Student: A phenylalanine on one of the target's helices stands out at this site. What surrounds it?

Tutor: Strands and loops offering a methionine, a leucine, prolines and accessible backbone. The target is a DUF397 domain-containing protein from Streptomyces.

Student: Here is the target sequence: MAHERFHQGDGSARYEGPATVVFPDGREAAVIASLMLRLDPSTVPDFSYDRHSTWGGSLTLAGDDEVDLFDAAPGILRLPDGRVGSFMATSGPREAGCSGLGPAPFGQAWDH

And here is the starting 63-residue minibinder: SIFYYFIIKELLYIIKDLGFNNAFERFAEIVEDAIKNGASESELKHIIEQMEEFIELRLKRRQ

Folding the sequences together gives this model.
Amino acid sequence: MAHERFHQGDGSARYEGPATVVFPDGREAAVIASLMLRLDPSTVPDFSYDRHSTWGGSLTLAGDDEVDLFDAAPGILRLPDGRVGSFMATSGPREAGCSGLGPAPFGQAWDH
Amino acid sequence: SIFYYFIIKELLYIIKDLGFNNAFERFAEIVEDAIKNGASESELKHIIEQMEEFIELRLKRRQ
Repeated sequence: MAHERFHQGDGSARYEGPATVVFPDGREAAVIASLMLRLDPSTVPDFSYDRHSTWGGSLTLAGDDEVDLFDAAPGILRLPDGRVGSFMATSGPREAGCSGLGPAPFGQAWDH
Repeated sequence: SIFYYFIIKELLYIIKDLGFNNAFERFAEIVEDAIKNGASESELKHIIEQMEEFIELRLKRRQ
């Protein structure tokens, strides 16, 4: 079950639920994601673009795919509603750390 | 800043020269999108750190 929560006070959000990892070679694998998005006002850069947040968390293979999540470097994470984000898998094979690259695919709606 | 773009280009060439063509293309797309969207210096630095970590971890695995 997908669950997305936005914490209004600090701009943070969480996503827990299913997702699809798209590997650099185009293969796809189903995962369960546990992700956090944070805005840190103390590290906000001096220009006004709103991509000063960080996001990441963990991914776990949902099925018996014979893939190594470590190969999702960089990967694309696609949520059930079609939103996508780029990330680095930091470990594997069945469980990986997820380090976001660019805008998060969850949280506030982004126009991109 | 122009310094971050120079570093990113050097890291992209290293990734390509090491034979990671798919990763090279993904990083190039990420950088292109970051430039188009006016990414902060902090975001560019994060991308650089991830590219450096990618290279380091893959060189270790080859040993």

Tutor: Its second helix lies against the target's Pro24 and Pro74, and its third runs across Leu101 and Met88 to that phenylalanine, Phe70. Every structure and outcome here is computed, and no affinity is measured. Each round mutates the working design, the best binder so far, and is compared with it.

Student: Round one makes Glu43→Asp and Arg61→His in the binder's third helix. Glu43 grazes the target's Arg51, and Arg61 rests on Phe70. Do they reduce predicted affinity?

Tutor: No, it seems steady, so neither is kept. Asp43 only skims the target, and His61 still meets Phe70. The binder shifts, gaining contacts such as one with the target's Thr54 and losing others at Pro74 and Ser86. These may cancel out.

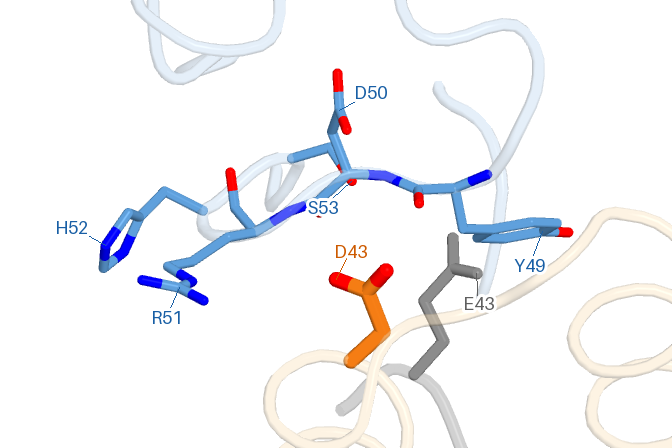
Glu43→Asp near Tyr49, Arg51 and His52, with the old side chain gray, the new one orange and target residues blue. Dashes in these pictures mark polar contacts in a single prediction; only those that persist from model to model count as bonds in the text.

Student: Lys45→Asp changes a third-helix residue with no lasting target contact. Should I expect it to boost binding?

Tutor: Yes, a boost is predicted, and Asp45 joins the working design. It makes no lasting contact either, so the contacts don't explain the gain. The charge reversal might act indirectly.

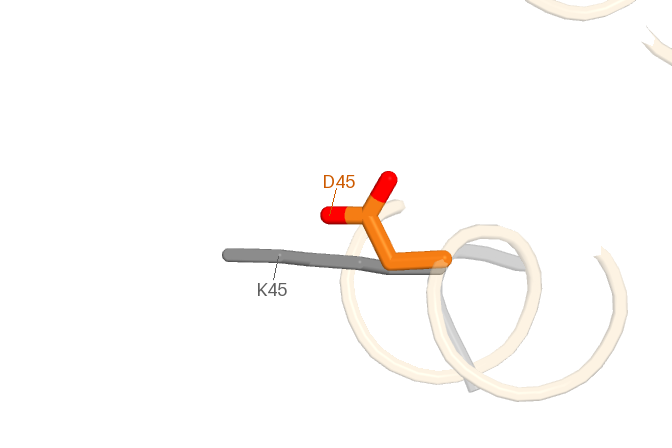
Lys45→Asp, with no target residue close enough to draw.

Student: Next come Ile14→Glu, off the interface in the first helix, and Gln50→Leu, where the glutamine lies against the target's Met88 and Leu101. Could they weaken the interaction?

Tutor: Yes, they likely weaken it greatly, and both are dropped. The prediction cannot place the binder reliably. A charge replacing isoleucine might disturb the helical bundle, but this pair cannot show which mutation is responsible.

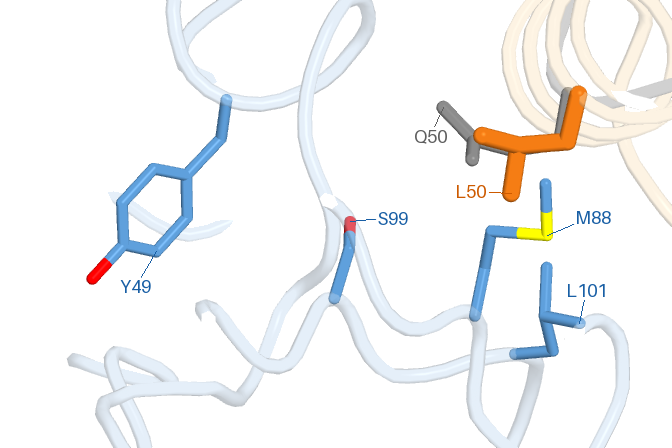
Gln50→Leu beside the target's Tyr49, Met88, Ser99 and Leu101.

Student: Tell me whether Ala23→Gln with Glu49→Arg is better or worse. Ala23, in the second helix, brushes the target's Pro24, Ala73 and Pro74, while Glu49 has no regular partner there.

Tutor: Neither; predicted binding looks about equal, and the working design stands. Gln23 settles against both prolines, Arg49 finds no partner, and the binder's Phe54 loses the target's Ala73. A longer, flexible side chain apparently fits at 23 without clear benefit.

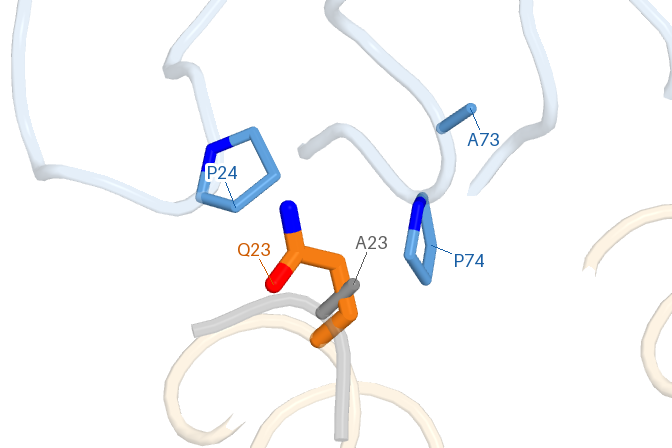
Ala23→Gln beside the target's Pro24, Ala73 and Pro74.

Student: Ala23→Ser changes that same lightly touching alanine, and Ser42→Ala changes a residue off the interface. Do they reduce affinity?

Tutor: No, predicted affinity increases, and both are carried forward. Ser23 hydrogen bonds to the backbone of the target's Ala73, plausibly because a small hydroxyl fits close to that loop. Ala42 remains off the interface but might steady the third helix, so the credit stays with the pair.

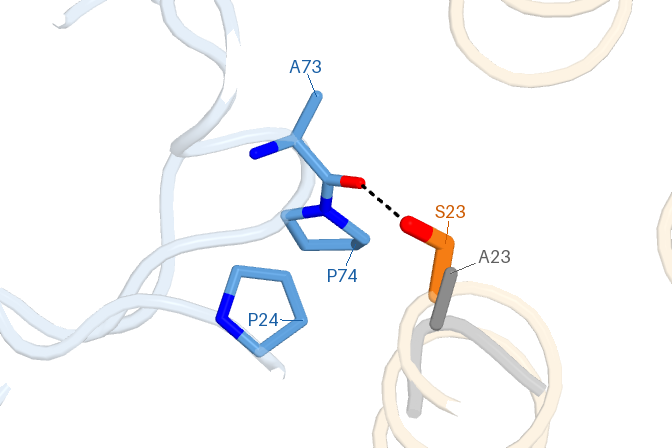
Ala23→Ser next to the target's Pro24, Ala73 and Pro74.

Student: Now Asn22→Asp and Arg26→Ala, in the second helix. Asn22 touches the target's Pro24 and Asp25. Arg26 hydrogen bonds to the Phe23 backbone and lies along Pro24, Pro74 and Ile76. Should I expect a boost?

Tutor: No, expect a decline; neither is kept. Ala26 retains only Pro74, giving up the hydrogen bond and much of the packing. Asp22 keeps its contacts but puts a negative charge beside the target's Asp25. Either change could hurt.

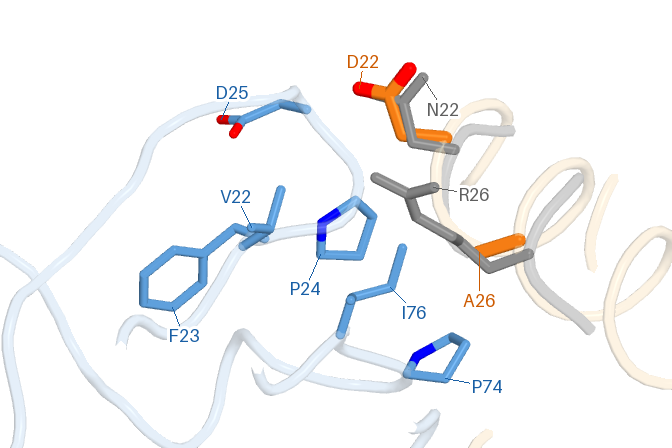
Arg26→Ala and Asn22→Asp near the target's Phe23, Pro24, Asp25, Pro74 and Ile76.

Student: Could Asn22→His with Gln50→Arg weaken the interaction? The old residues touch the target's Pro24 and Asp25, and Met88 and Leu101, respectively.

Tutor: Yes, they likely weaken it, and are discarded. Both new side chains keep those partners, but the binder's Arg26 moves its hydrogen bond from Phe23 to Pro24 and loses Ile76. The binder's Phe27 also leaves Met88, though Glu53 reaches it. A charge at 50 may suit that greasy patch poorly.

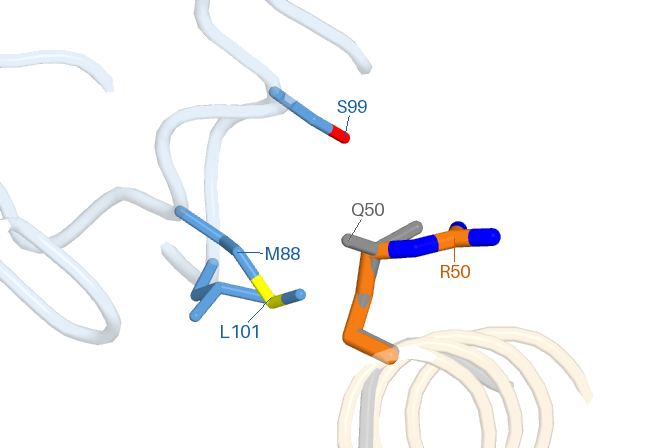
Gln50→Arg by the target's Met88, Ser99 and Leu101.

Student: Tell me how Ser23→Trp with Arg58→Trp compares. Ser23 bonds to the target's Ala73 backbone. Arg58, in the third helix, both leans on Phe70 and bonds to its backbone.

Tutor: Far worse, by prediction, so the working design stays. No trustworthy bound arrangement emerges. Two bulky, rigid rings probably crowd the surface while displacing both hydrogen bonds, though their effects can't be separated.

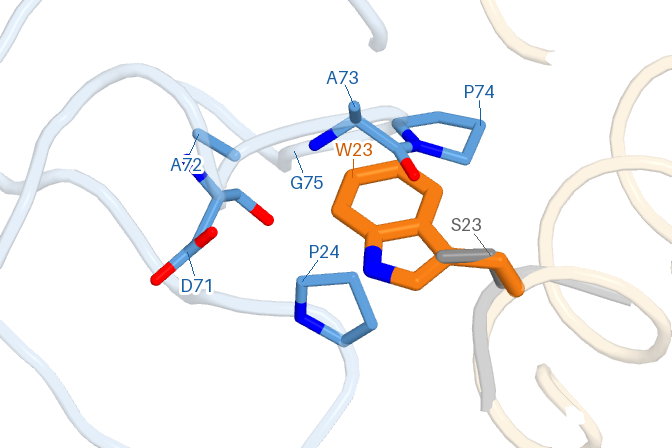
Ser23→Trp, laid onto the earlier design's pose, near the target's Pro24, Ala73 and Pro74.

Student: Gln50→Ile and Arg61→Ile alter the residues covering the target's Met88 and Leu101, and its Phe70. Do they reduce affinity?

Tutor: Yes, predicted affinity falls sharply, and neither stays. The isoleucines keep those contacts, but the binder shifts. Despite new contacts with the target's Met88 and Thr90, its Arg26 loses the Phe23 bond and Ile76. Isoleucine branches right next to the backbone, which may sit awkwardly in this helix.

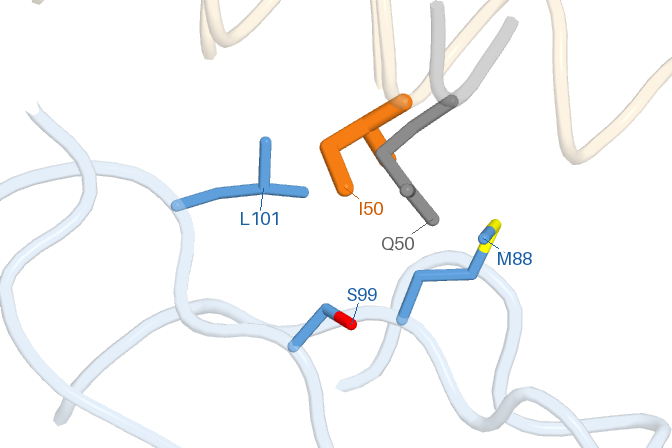
Gln50→Ile against the target's Met88, Ser99 and Leu101.

Student: Arg26→Met replaces the arginine that bonds to the target's Phe23 and covers the prolines and Ile76. It comes with Asp33→Glu, off the interface. Should I expect a boost?

Tutor: No, expect a decline, and both are dropped. Met26 keeps the packing and adds the target's Gly75, but cannot donate the hydrogen bond. Glu33 stays out of contact. Together with the alanine variant, this suggests arginine's polar tip matters, although neither round isolates it.

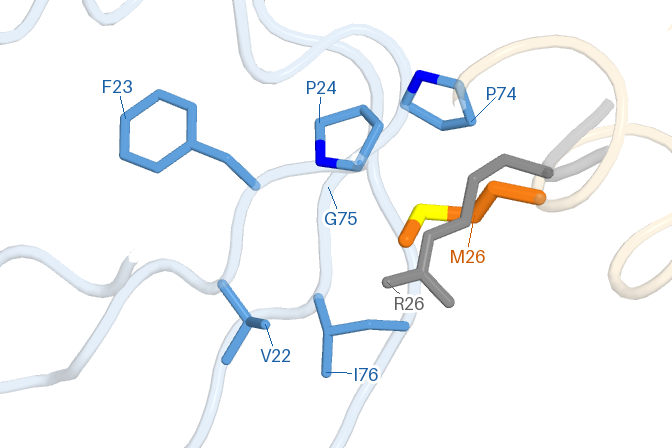
Arg26→Met among the target's Phe23, Pro24, Pro74, Gly75 and Ile76.

Student: Could Ser23→Thr with Ile47→Phe weaken the interaction? Ser23 has its bond to the target's Ala73, and Ile47, in the third helix, just reaches Leu101.

Tutor: Yes, they likely weaken it a great deal; neither is kept. Thr23 retains the bond and adds Pro74, while Phe47 presses on Leu101. But the binder's Asn22 loses Asp25, Glu43 loses His52, and His46 loses a hydrogen bond to Ser99. The added bulk may pry neighbors away.

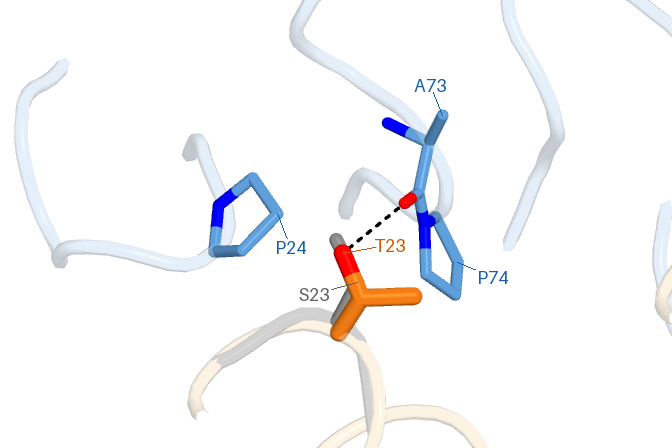
Ser23→Thr near the target's Pro24, Ala73 and Pro74.

Student: Tell me whether Phe27→Gln with Arg61→Trp is better or worse. Phe27 spans the target's Pro74 and Met88 from the second helix, and Arg61 lies on Phe70.

Tutor: Much worse in the prediction, which finds no dependable placement, so both are dropped. Glutamine may be a poor substitute for a ring between nonpolar partners, or tryptophan may be too large beside Phe70.

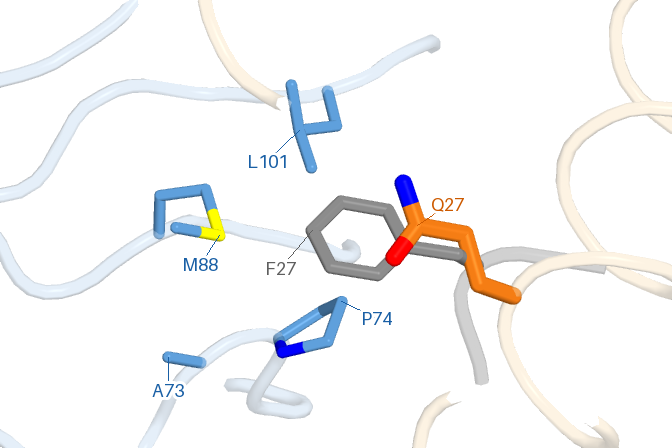
Phe27→Gln, laid onto the earlier design's pose, near the target's Ala73, Pro74, Met88 and Leu101.

Student: Arg58→Glu alone changes the residue that holds the target's Phe70 by both side chain and backbone. Does it reduce affinity?

Tutor: Yes, predicted affinity drops steeply, and Arg58 stays. The binder no longer docks convincingly. Glutamate is shorter, cannot donate a hydrogen bond to a backbone carbonyl, and may be repelled by the target's nearby Asp71.

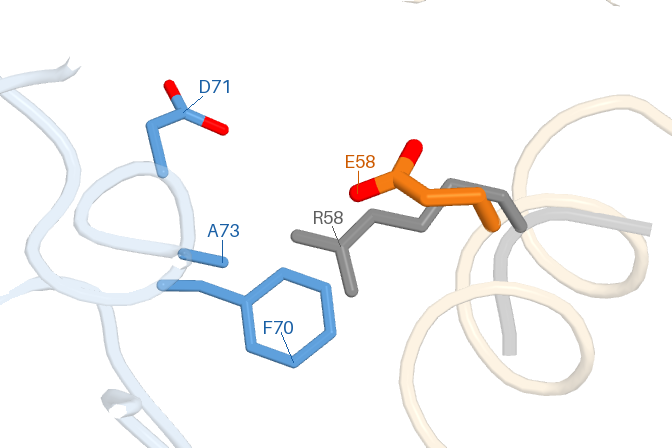
Arg58→Glu, laid onto the earlier design's pose, near the target's Phe70, Asp71 and Ala73.

Student: Phe24→Arg changes a second-helix residue off the interface, and Gln50→Leu again replaces the glutamine on the target's Met88 and Leu101. Should I expect a boost?

Tutor: Yes, a boost is likely, and both enter the working design. Leu50 keeps those partners and adds Ser99, while Arg24 has no regular target contact. The binder's Glu53 gains Met88, though Phe27 loses it, Asn22 loses Asp25 and His46 loses its Ser99 bond. Leucine plausibly suits this nonpolar patch, but Arg24 may contribute. Round three's decline now points toward Ile14→Glu.

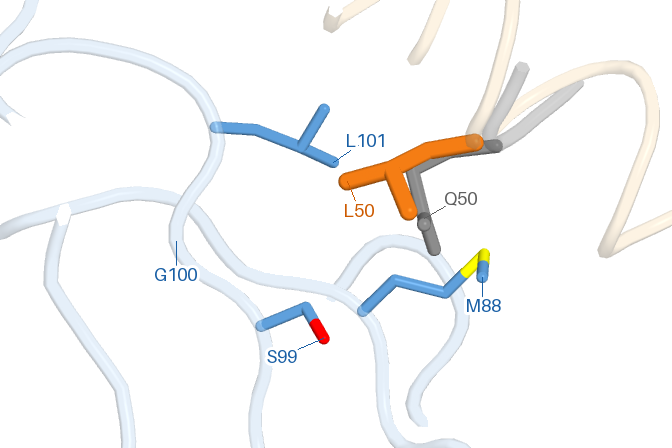
Gln50→Leu amid the target's Met88, Ser99, Gly100 and Leu101.

Student: Could Asn22→Asp with Leu50→Val weaken the interaction? Asn22 now rests on the target's Pro24, and Leu50 on Met88, Ser99 and Leu101.

Tutor: Yes, they likely weaken it severely, and neither is kept. Asp22 only grazes Pro24 and Asp25, perhaps through charge repulsion. The shorter Val50 loses Ser99, and it shares isoleucine's branching near the backbone.

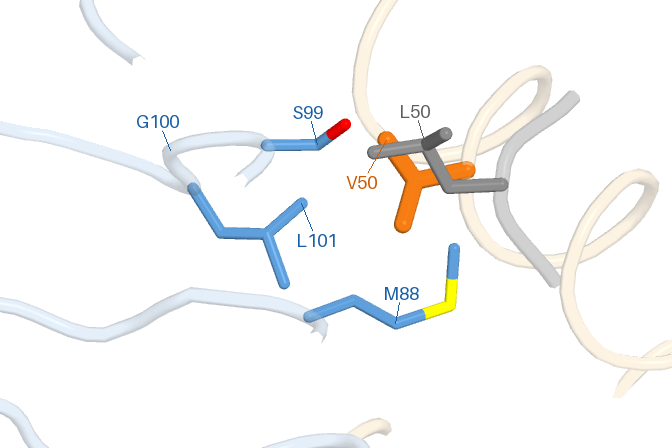
Leu50→Val beside the target's Met88, Ser99, Gly100 and Leu101.

Student: Tell me whether Ser23→Thr alone, at the serine bonded to the target's Ala73, is better or worse.

Tutor: Far worse by prediction, with no reliable bound structure, so serine stays. Since the longer glutamine seems tolerated, the trouble is probably threonine's branching close to the helix backbone rather than size alone. It could also account for round eleven's decline.

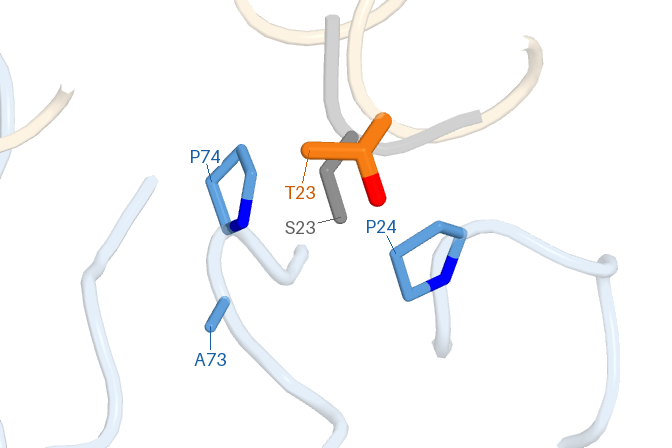
Ser23→Thr facing the target's Pro24, Ala73 and Pro74.

Student: Which design comes out best overall?

Tutor: The one carrying Ala23→Ser, Phe24→Arg, Ser42→Ala, Lys45→Asp and Gln50→Leu. It is predicted to bind far better than the start, with a confidently modelled interface.

Its sequence is: SIFYYFIIKELLYIIKDLGFNNSRERFAEIVEDAIKNGASEAELDHIIELMEEFIELRLKRRQ

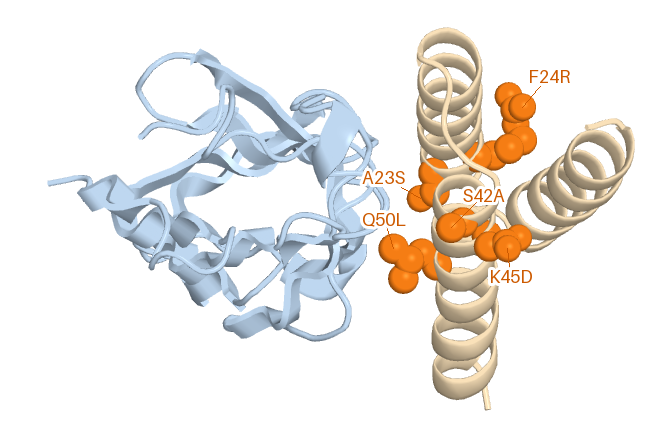
The final complex, with the target pale blue, the binder pale orange and side chains differing from the start as orange spheres.

Student: So what does this target want from a binder?

Tutor: The predictions favor nonpolar packing bordered by hydrogen bonds to the target's backbone. The binder supplies those bonds with a small Ser23 to Ala73, a long Arg26 to Phe23, His46 to Gly100 and Arg58 to Phe70. Leu50, Phe27, Ile30, Ile47 and Phe54 cover the patch formed by the target's Pro74, Met88 and Leu101. Leu57 and Arg61 help enclose Phe70, with Arg61 also forming a salt bridge to the target's Asp68.

The clearest things to avoid are threonine at binder position 23 and glutamate at 58. On evidence from paired mutations, the predictions also disfavor losing Arg26 or Phe27, aspartate at 22, glutamate at 14, tryptophan at 23, 58 or 61, and isoleucine, valine or arginine at 50.